# Binding a lysine- and arginine-rich surface

Lysine and arginine pose a double problem for a binder: each carries a positive charge, which favors water or an acidic partner, on a flexible hydrocarbon stem. Such residues crowded the site studied here, on a DUF4890 domain-containing protein from Fluviicola.

Target sequence: MKTFILAFVFLVGGTAMAQQQAKKEHKTPEQRATGLTQKMTAKLGLDETQKTKIQNINLGIAQKNDAIRNNTSLSRDEKRTQLKETQTSRNSQYKEVLSADQYAKYEAWEKEKREKMQEKRAEKKDTKGGKVAPVEGSEDEL

Starting minibinder, 69 residues forming three helices: SEEDEDFWYNVAVDQNDEYQDELDELEEALEEAIANGESAAIIAAIEAQIDALYLILFPLFEDVKKAYS

In silico complex, binder last:
């Protein structure tokens, strides 16, 4: 009894650890669209009609982005251009669905997150977080 | 340009969605904890998890900038 129980627990535990790592990898386009739409709903106060339209935009963009990234026939520059075009398309579609105030909040929210990433990165390089000595090395990041 | 920085950020977020989503959840939890007047210990625990995610995300974001710059 004990030996069989330990074997099952080990297998289940190993599977759970693998699921945890797989969860930390890439989500499906549907999962990404649903998650982003939920965050936008909370942050921007989307109504039911807006939520449905934003969900459809987010899904289509996520699917396009996945197709671009996985297309081995595209060069690096072609992927860059196409990913930039999908981002421009996404923002244009958001403008059609969101009110001017909601779109301004969206832009501010995205800028805040980007700036917070930059701030945290600068804080790590400058201070106690990593105890790294970035002096002369930071000038020559080649 | 600011448009290029926005592009890099958005591509990096999409490619590292699992970690970015967890970061977003923790940032919202931090905002809520502060607004609710949660203890300093609770706030510090959330901040530590956020800092750990930033350390994971930094090299991943750099990789995106190099791949498409």

All structures and binding effects described here were computed, and none was measured. Each design made changes to the parent, meaning the best binder up to that point, and was compared with it.

## 1. D6I and E62D

Together, D6I and E62D improved predicted binding. Binder Asp6 had hydrogen-bonded to target Gln87 and formed a salt bridge with Arg114; Ile6 lay against that arginine instead. Binder Asp62 kept its predecessor's salt bridge to target Arg121, though not the packing. Nonpolar contact may have suited position 6, but neither change was tested alone. This design became the parent.

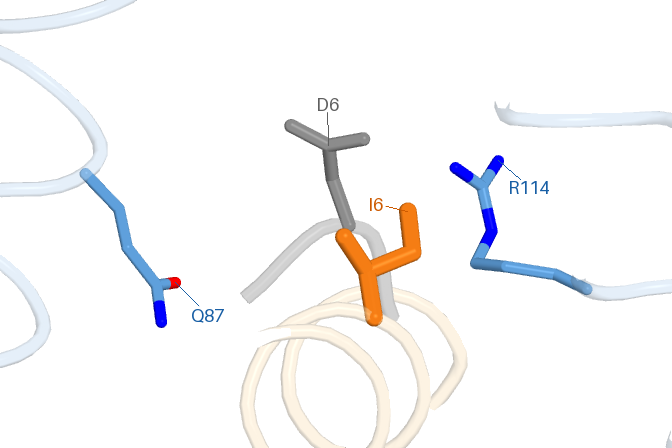
D6I beside target Gln87 and Arg114, with the old side chain gray, the new one orange and target residues blue. Here and below, any dashes link polar atoms that lie close in one sampled model; a bond that most other predictions lack is treated as absent in the text.

## 2. L53V

L53V left predicted affinity essentially unchanged. Neither leucine nor valine made a lasting target contact here, which probably explained why the shorter side chain was tolerated. The parent was retained.

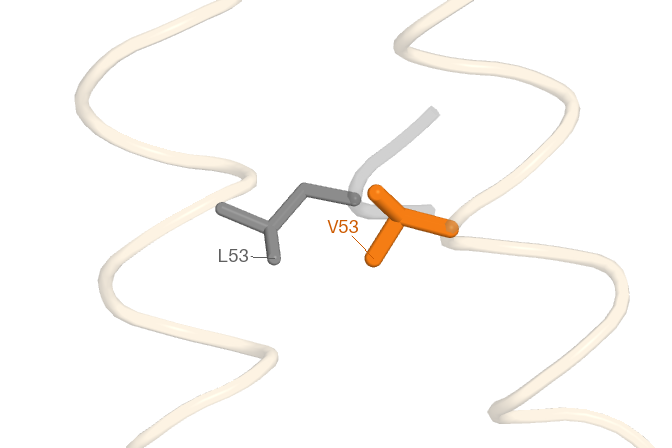
L53V, with no target residue near enough to draw.

## 3. E38D

The loop change E38D was predicted to be harmless. Binder Glu38 had only grazed target Lys2, and Asp38 found no regular partner. Although the binder shifted, there was apparently little to lose here. The change was not kept.

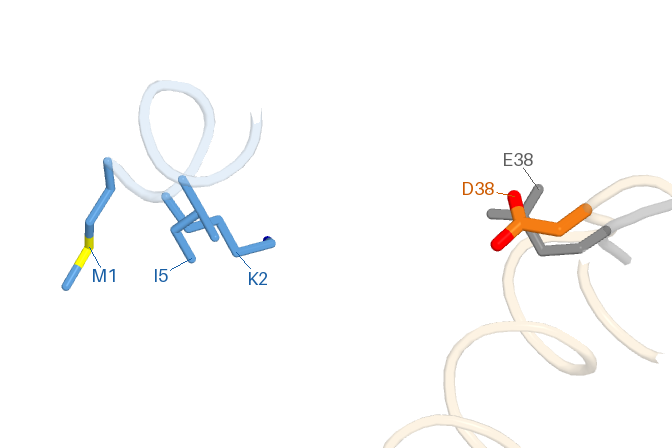
E38D with target Met1, Lys2 and Ile5.

## 4. Y9W and Y68F

The design with Y9W and Y68F scored far below the parent and was dropped. Binder Tyr9 had rested against target Lys113 and Arg114, while binder Tyr68 had met target Arg80 through packing and a backbone hydrogen bond. The variant could not be placed reliably on the target, so no new contacts were available to explain the loss.

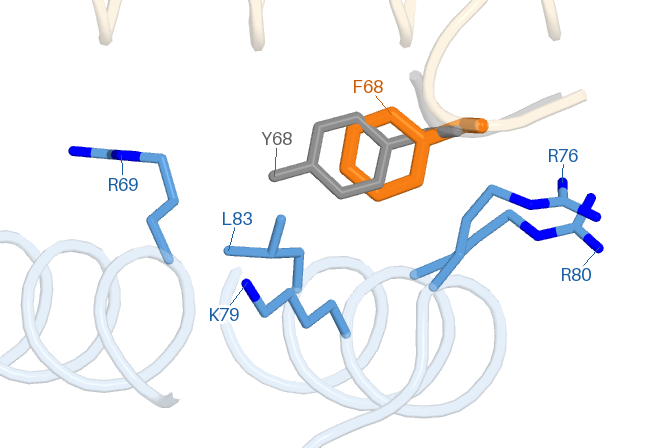
Y68F laid onto the parent's pose, with target Arg69, Arg76, Lys79, Arg80 and Leu83.

## 5. Y9W and L55D

Pairing Y9W with L55D lowered predicted affinity. In a shifted pose, binder Trp9 lay on target Met117 rather than Lys113 and Arg114. Binder Asp55 replaced leucine's packing against target Lys124 with a salt bridge, and binder Leu57 lost contact with target Met117. The charge pair may not have repaid the lost packing, although the two changes could not be separated. The parent stayed.

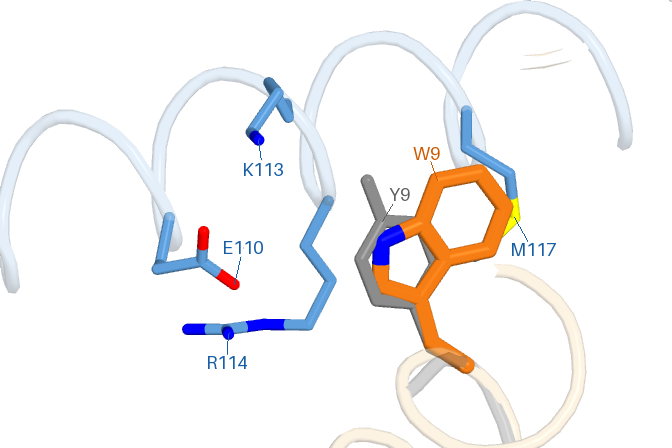
Y9W with target Glu110, Lys113, Arg114 and Met117.

## 6. I6K, E27Q and E31Y

With I6K, E27Q and E31Y, the design scored about level with the parent. Binder Lys6 still leaned on target Arg114, perhaps using its stem much like isoleucine. Binder Gln27 gave up a salt bridge to target Lys116, while binder Tyr31 gained a hydrogen bond to target Glu112. These effects may have cancelled or each been small. None of the changes was kept.

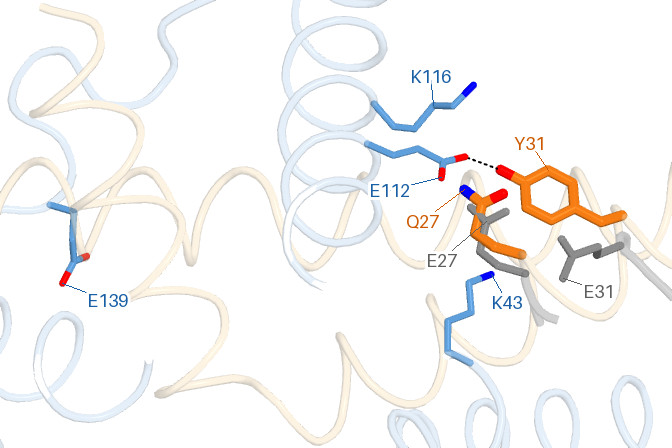
E31Y and E27Q with target Lys43, Glu112, Lys116 and Glu139.

## 7. D17I

D17I was predicted to be helpful. Binder Asp17 had pressed against target Arg32 without forming a salt bridge, and Ile17 kept that contact. The pose also adjusted, letting binder Glu18 hydrogen-bond to the backbone of target Lys27. Shielding an unpaired carboxylate from water is costly, so a nonpolar group plausibly fitted better. This design became the parent.

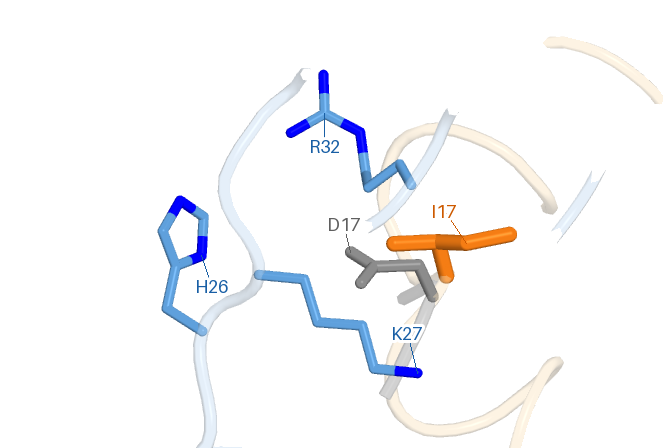
D17I with target His26, Lys27 and Arg32.

## 8. I17A, L53V and A67E

Combining I17A, L53V and A67E raised predicted affinity. Binder Ala17 still touched target Arg32, binder Glu67 preserved a backbone hydrogen bond to target Arg76, and binder Val53 stayed off the interface. As the pose shifted, binder Asp14 gained packing and a backbone hydrogen bond with target Arg32, and binder Glu22 paired with target Lys24.

The smaller alanine may have allowed a closer fit, or the added negative charge may have suited the basic target. L53V alone had been neutral earlier, but the other changes were not isolated. All three were carried forward.

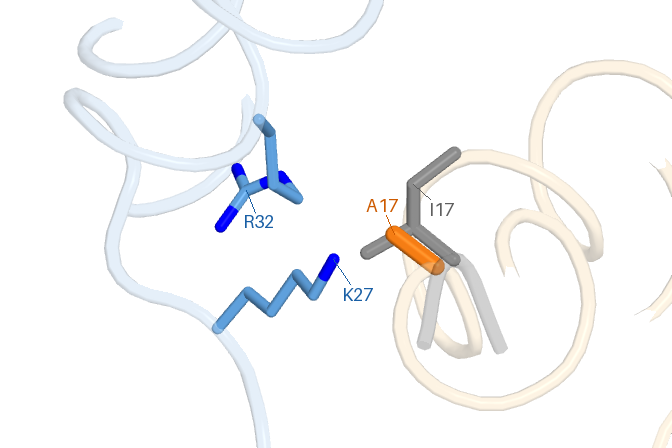
I17A with target Lys27 and Arg32.

## 9. Y9W, V11Q and A52K

Predicted binding was about the same after Y9W, V11Q and A52K. Binder Trp9 held on to target Lys113 and Arg114, reached Met117 and hydrogen-bonded to Glu110. Binder Gln11 hydrogen-bonded to target Arg69 and touched Leu83, while binder Lys52 had no partner. The extra contacts brought no net gain, so the parent stayed. Tryptophan's acceptability here suggested, without proving, that Y68F and L55D had contributed to the earlier losses.

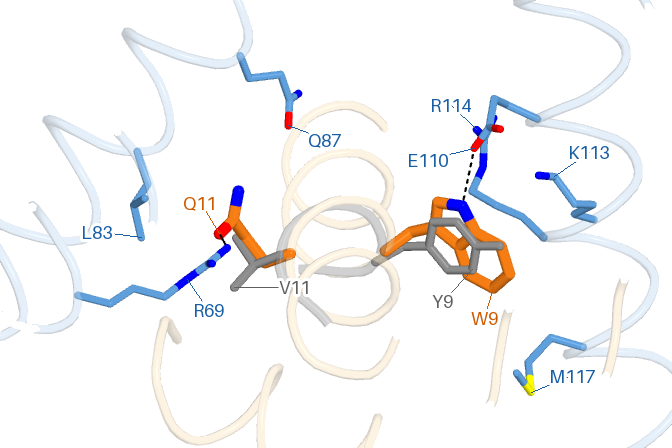
Y9W and V11Q with target Arg69, Leu83, Gln87, Glu110, Lys113, Arg114 and Met117.

## 10. Q15R and D21R

Q15R and D21R made the design far less likely to bind, by the model. Binder Asp21 had formed salt bridges with target Lys27 and Lys39, whereas its replacement only brushed Gln38 and Lys39. Binder Arg15 put a positive charge near target Arg69, which glutamine had scarcely touched. Lost pairing and new repulsion were the likely causes, in unknown shares. Both changes were discarded.

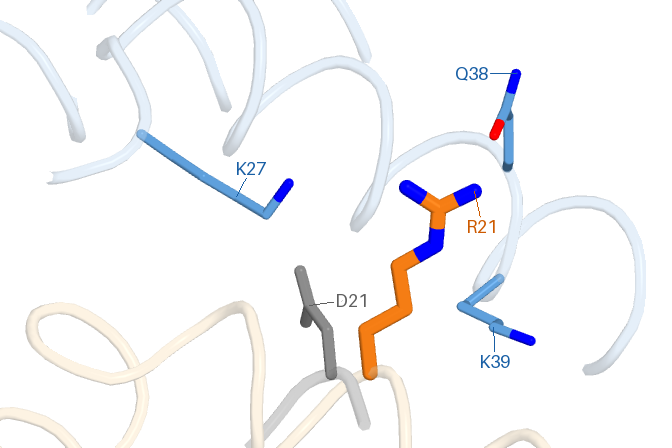
D21R with target Lys27, Gln38 and Lys39.

## 11. Y68K

On its own, Y68K greatly reduced predicted binding. Binder Tyr68 had nestled against target Lys79, Arg80 and Leu83; the lysine made no stable contact, and the binder took a different pose. The broad ring probably anchored this end of the binder, where a flexible cation would face like charges. Tyrosine was retained.

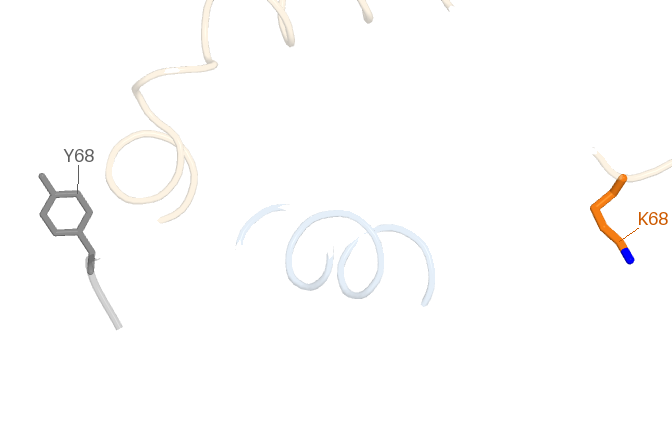
Y68K, with the parent laid onto the new pose and no target residue near enough to draw.

## 12. E22A and K65R

E22A and K65R were jointly predicted to be harmless. Binder Ala22 lost glutamate's salt bridge to target Lys24 but still lay against it, and binder position 65 had no steady partner before or after. That salt bridge therefore appeared dispensable. The parent was unchanged.

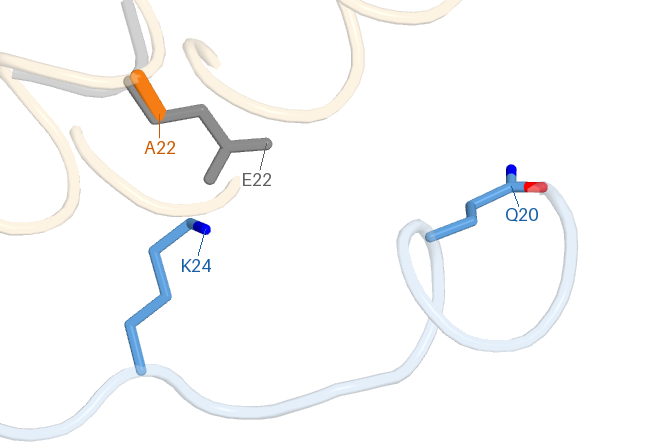
E22A with target Gln20 and Lys24.

## 13. I6Q, Y9E and I50T

The combination of I6Q, Y9E and I50T scored below the parent and was set aside. Binder Gln6 and Glu9 both still touched target Arg114, but tyrosine's packing against target Lys113 disappeared, with no salt bridge in return, and the pose shifted. Binder position 50 remained off the interface. Losing the ring was one plausible cause, though a polar threonine could also have weakened the binder's own fold.

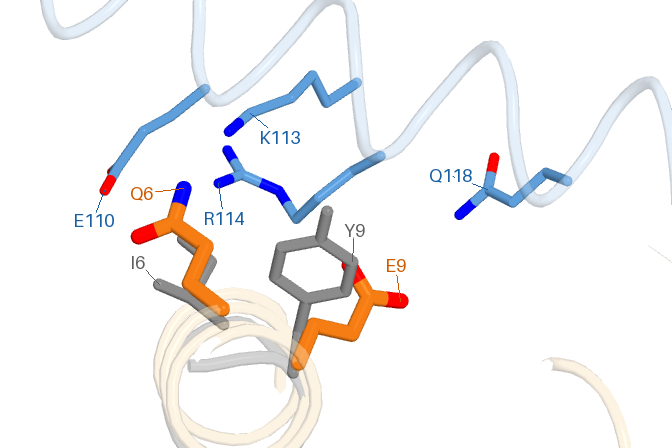
Y9E and I6Q with target Glu110, Lys113, Arg114 and Gln118.

## 14. F7V

F7V made little difference to predicted affinity. Binder Phe7 had covered target Arg80, Leu83, Lys84 and Gln87, while valine reached only Lys84 and Gln87. Binder Asn10 and Asp14 also lost polar contacts, with target Gln87 and Arg69 respectively. However, binder Trp8 now settled against target Arg80 and Lys84, perhaps compensating for the missing ring. The parent kept Phe7.

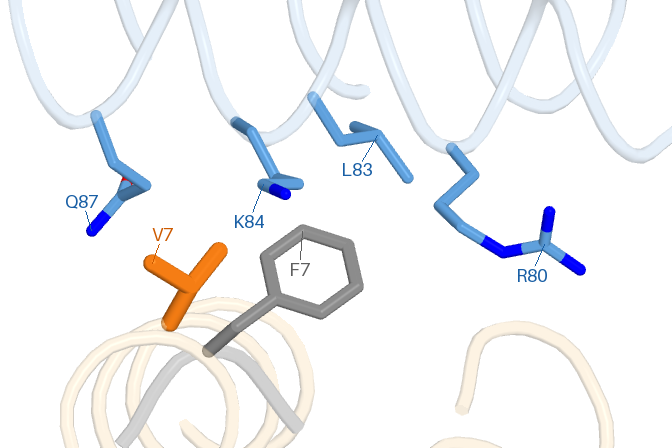
F7V with target Arg80, Leu83, Lys84 and Gln87.

## 15. E25P

E25P was predicted to be harmful and was not kept. Binder Glu25 had no regular target partner, and Pro25 gained contact with target Phe8. Elsewhere, binder Leu57 left target Met117, and binder Phe58 lost its backbone hydrogen bond to target Arg121. Proline lacks the amide hydrogen that helices use, so it may have disturbed the second helix and, through it, the third.

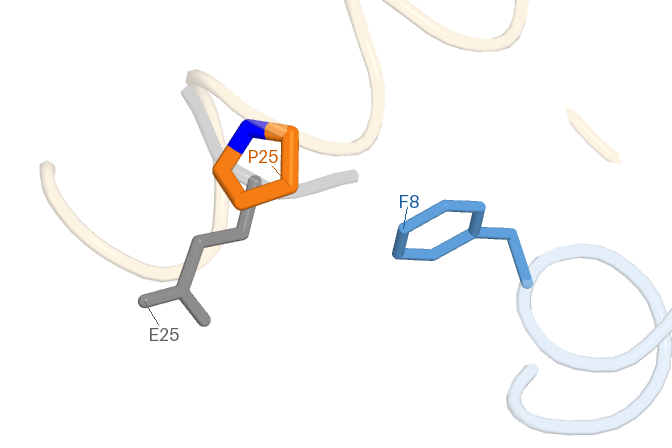
E25P with target Phe8.

## 16. I50V, L57P and F61L

Predicted affinity was much lower with I50V, L57P and F61L. Binder Leu57 and Phe61 had both rested on target Met117. The proline still did, but the new leucine only skimmed target Arg121, and binder Val50 stayed off the interface. The pose shifted, separating binder Phe58 from target Lys120. A strained third helix and a missing ring could both have contributed. The parent stayed.

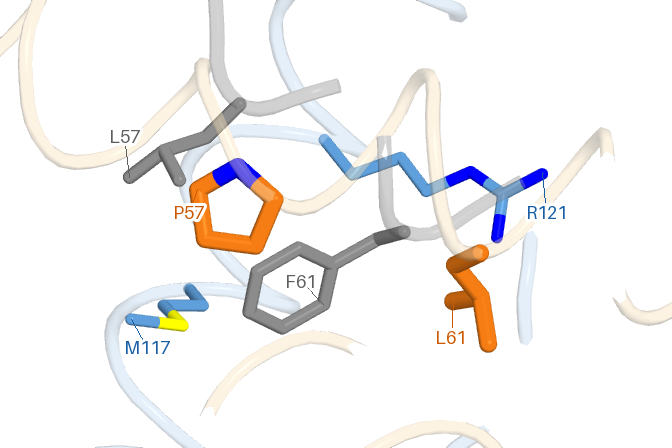
F61L and L57P with target Met117 and Arg121, the parent laid onto the new pose.

## What the target wants from a binder

Design 8 was the best overall. It differed from the start by D6I, D17A, L53V, E62D and A67E, scored far above it and had a confidently predicted interface.

Final sequence: SEEDEIFWYNVAVDQNAEYQDELDELEEALEEAIANGESAAIIAAIEAQIDAVYLILFPLFDDVKKEYS

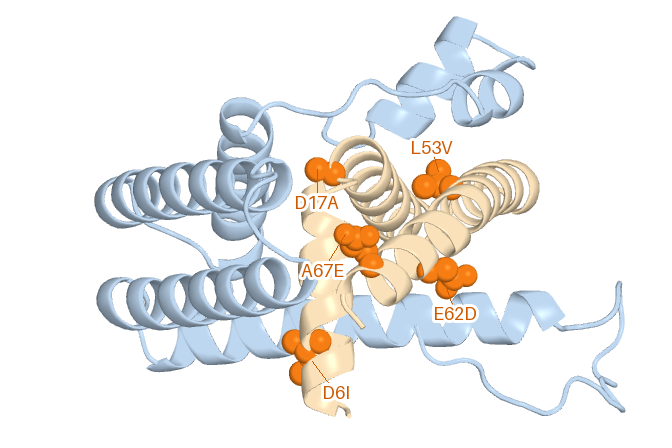
The final complex, with the target pale blue, the binder pale orange and side chains that differ from the start as orange spheres.

The predictions favored aromatic and nonpolar side chains laid across this charged surface. The clearest case was binder Tyr68 against target Lys79, Arg80 and Leu83. Combined changes also suggested keeping a ring at binder position 9, beside target Lys113 and Arg114, and leucine at 55, beside target Lys124. Binder Tyr54, Leu57, Phe58 and Phe61 gathered around target Met117. Binder position 17 did better with alanine or isoleucine than with aspartate, while positions 7, 22, 38 and 53 tolerated smaller side chains.

Acids in the favored design had definite partners: binder Asp14 with target Arg32 and Arg69, binder Asp21 with target Lys27 and Lys39, and binder Asp24 with target Lys39 and Lys113. Of these, only Asp21 was varied. The predictions argued against placing arginines at binder positions 15 and 21 together, replacing Tyr68 with lysine, or putting proline inside the helices.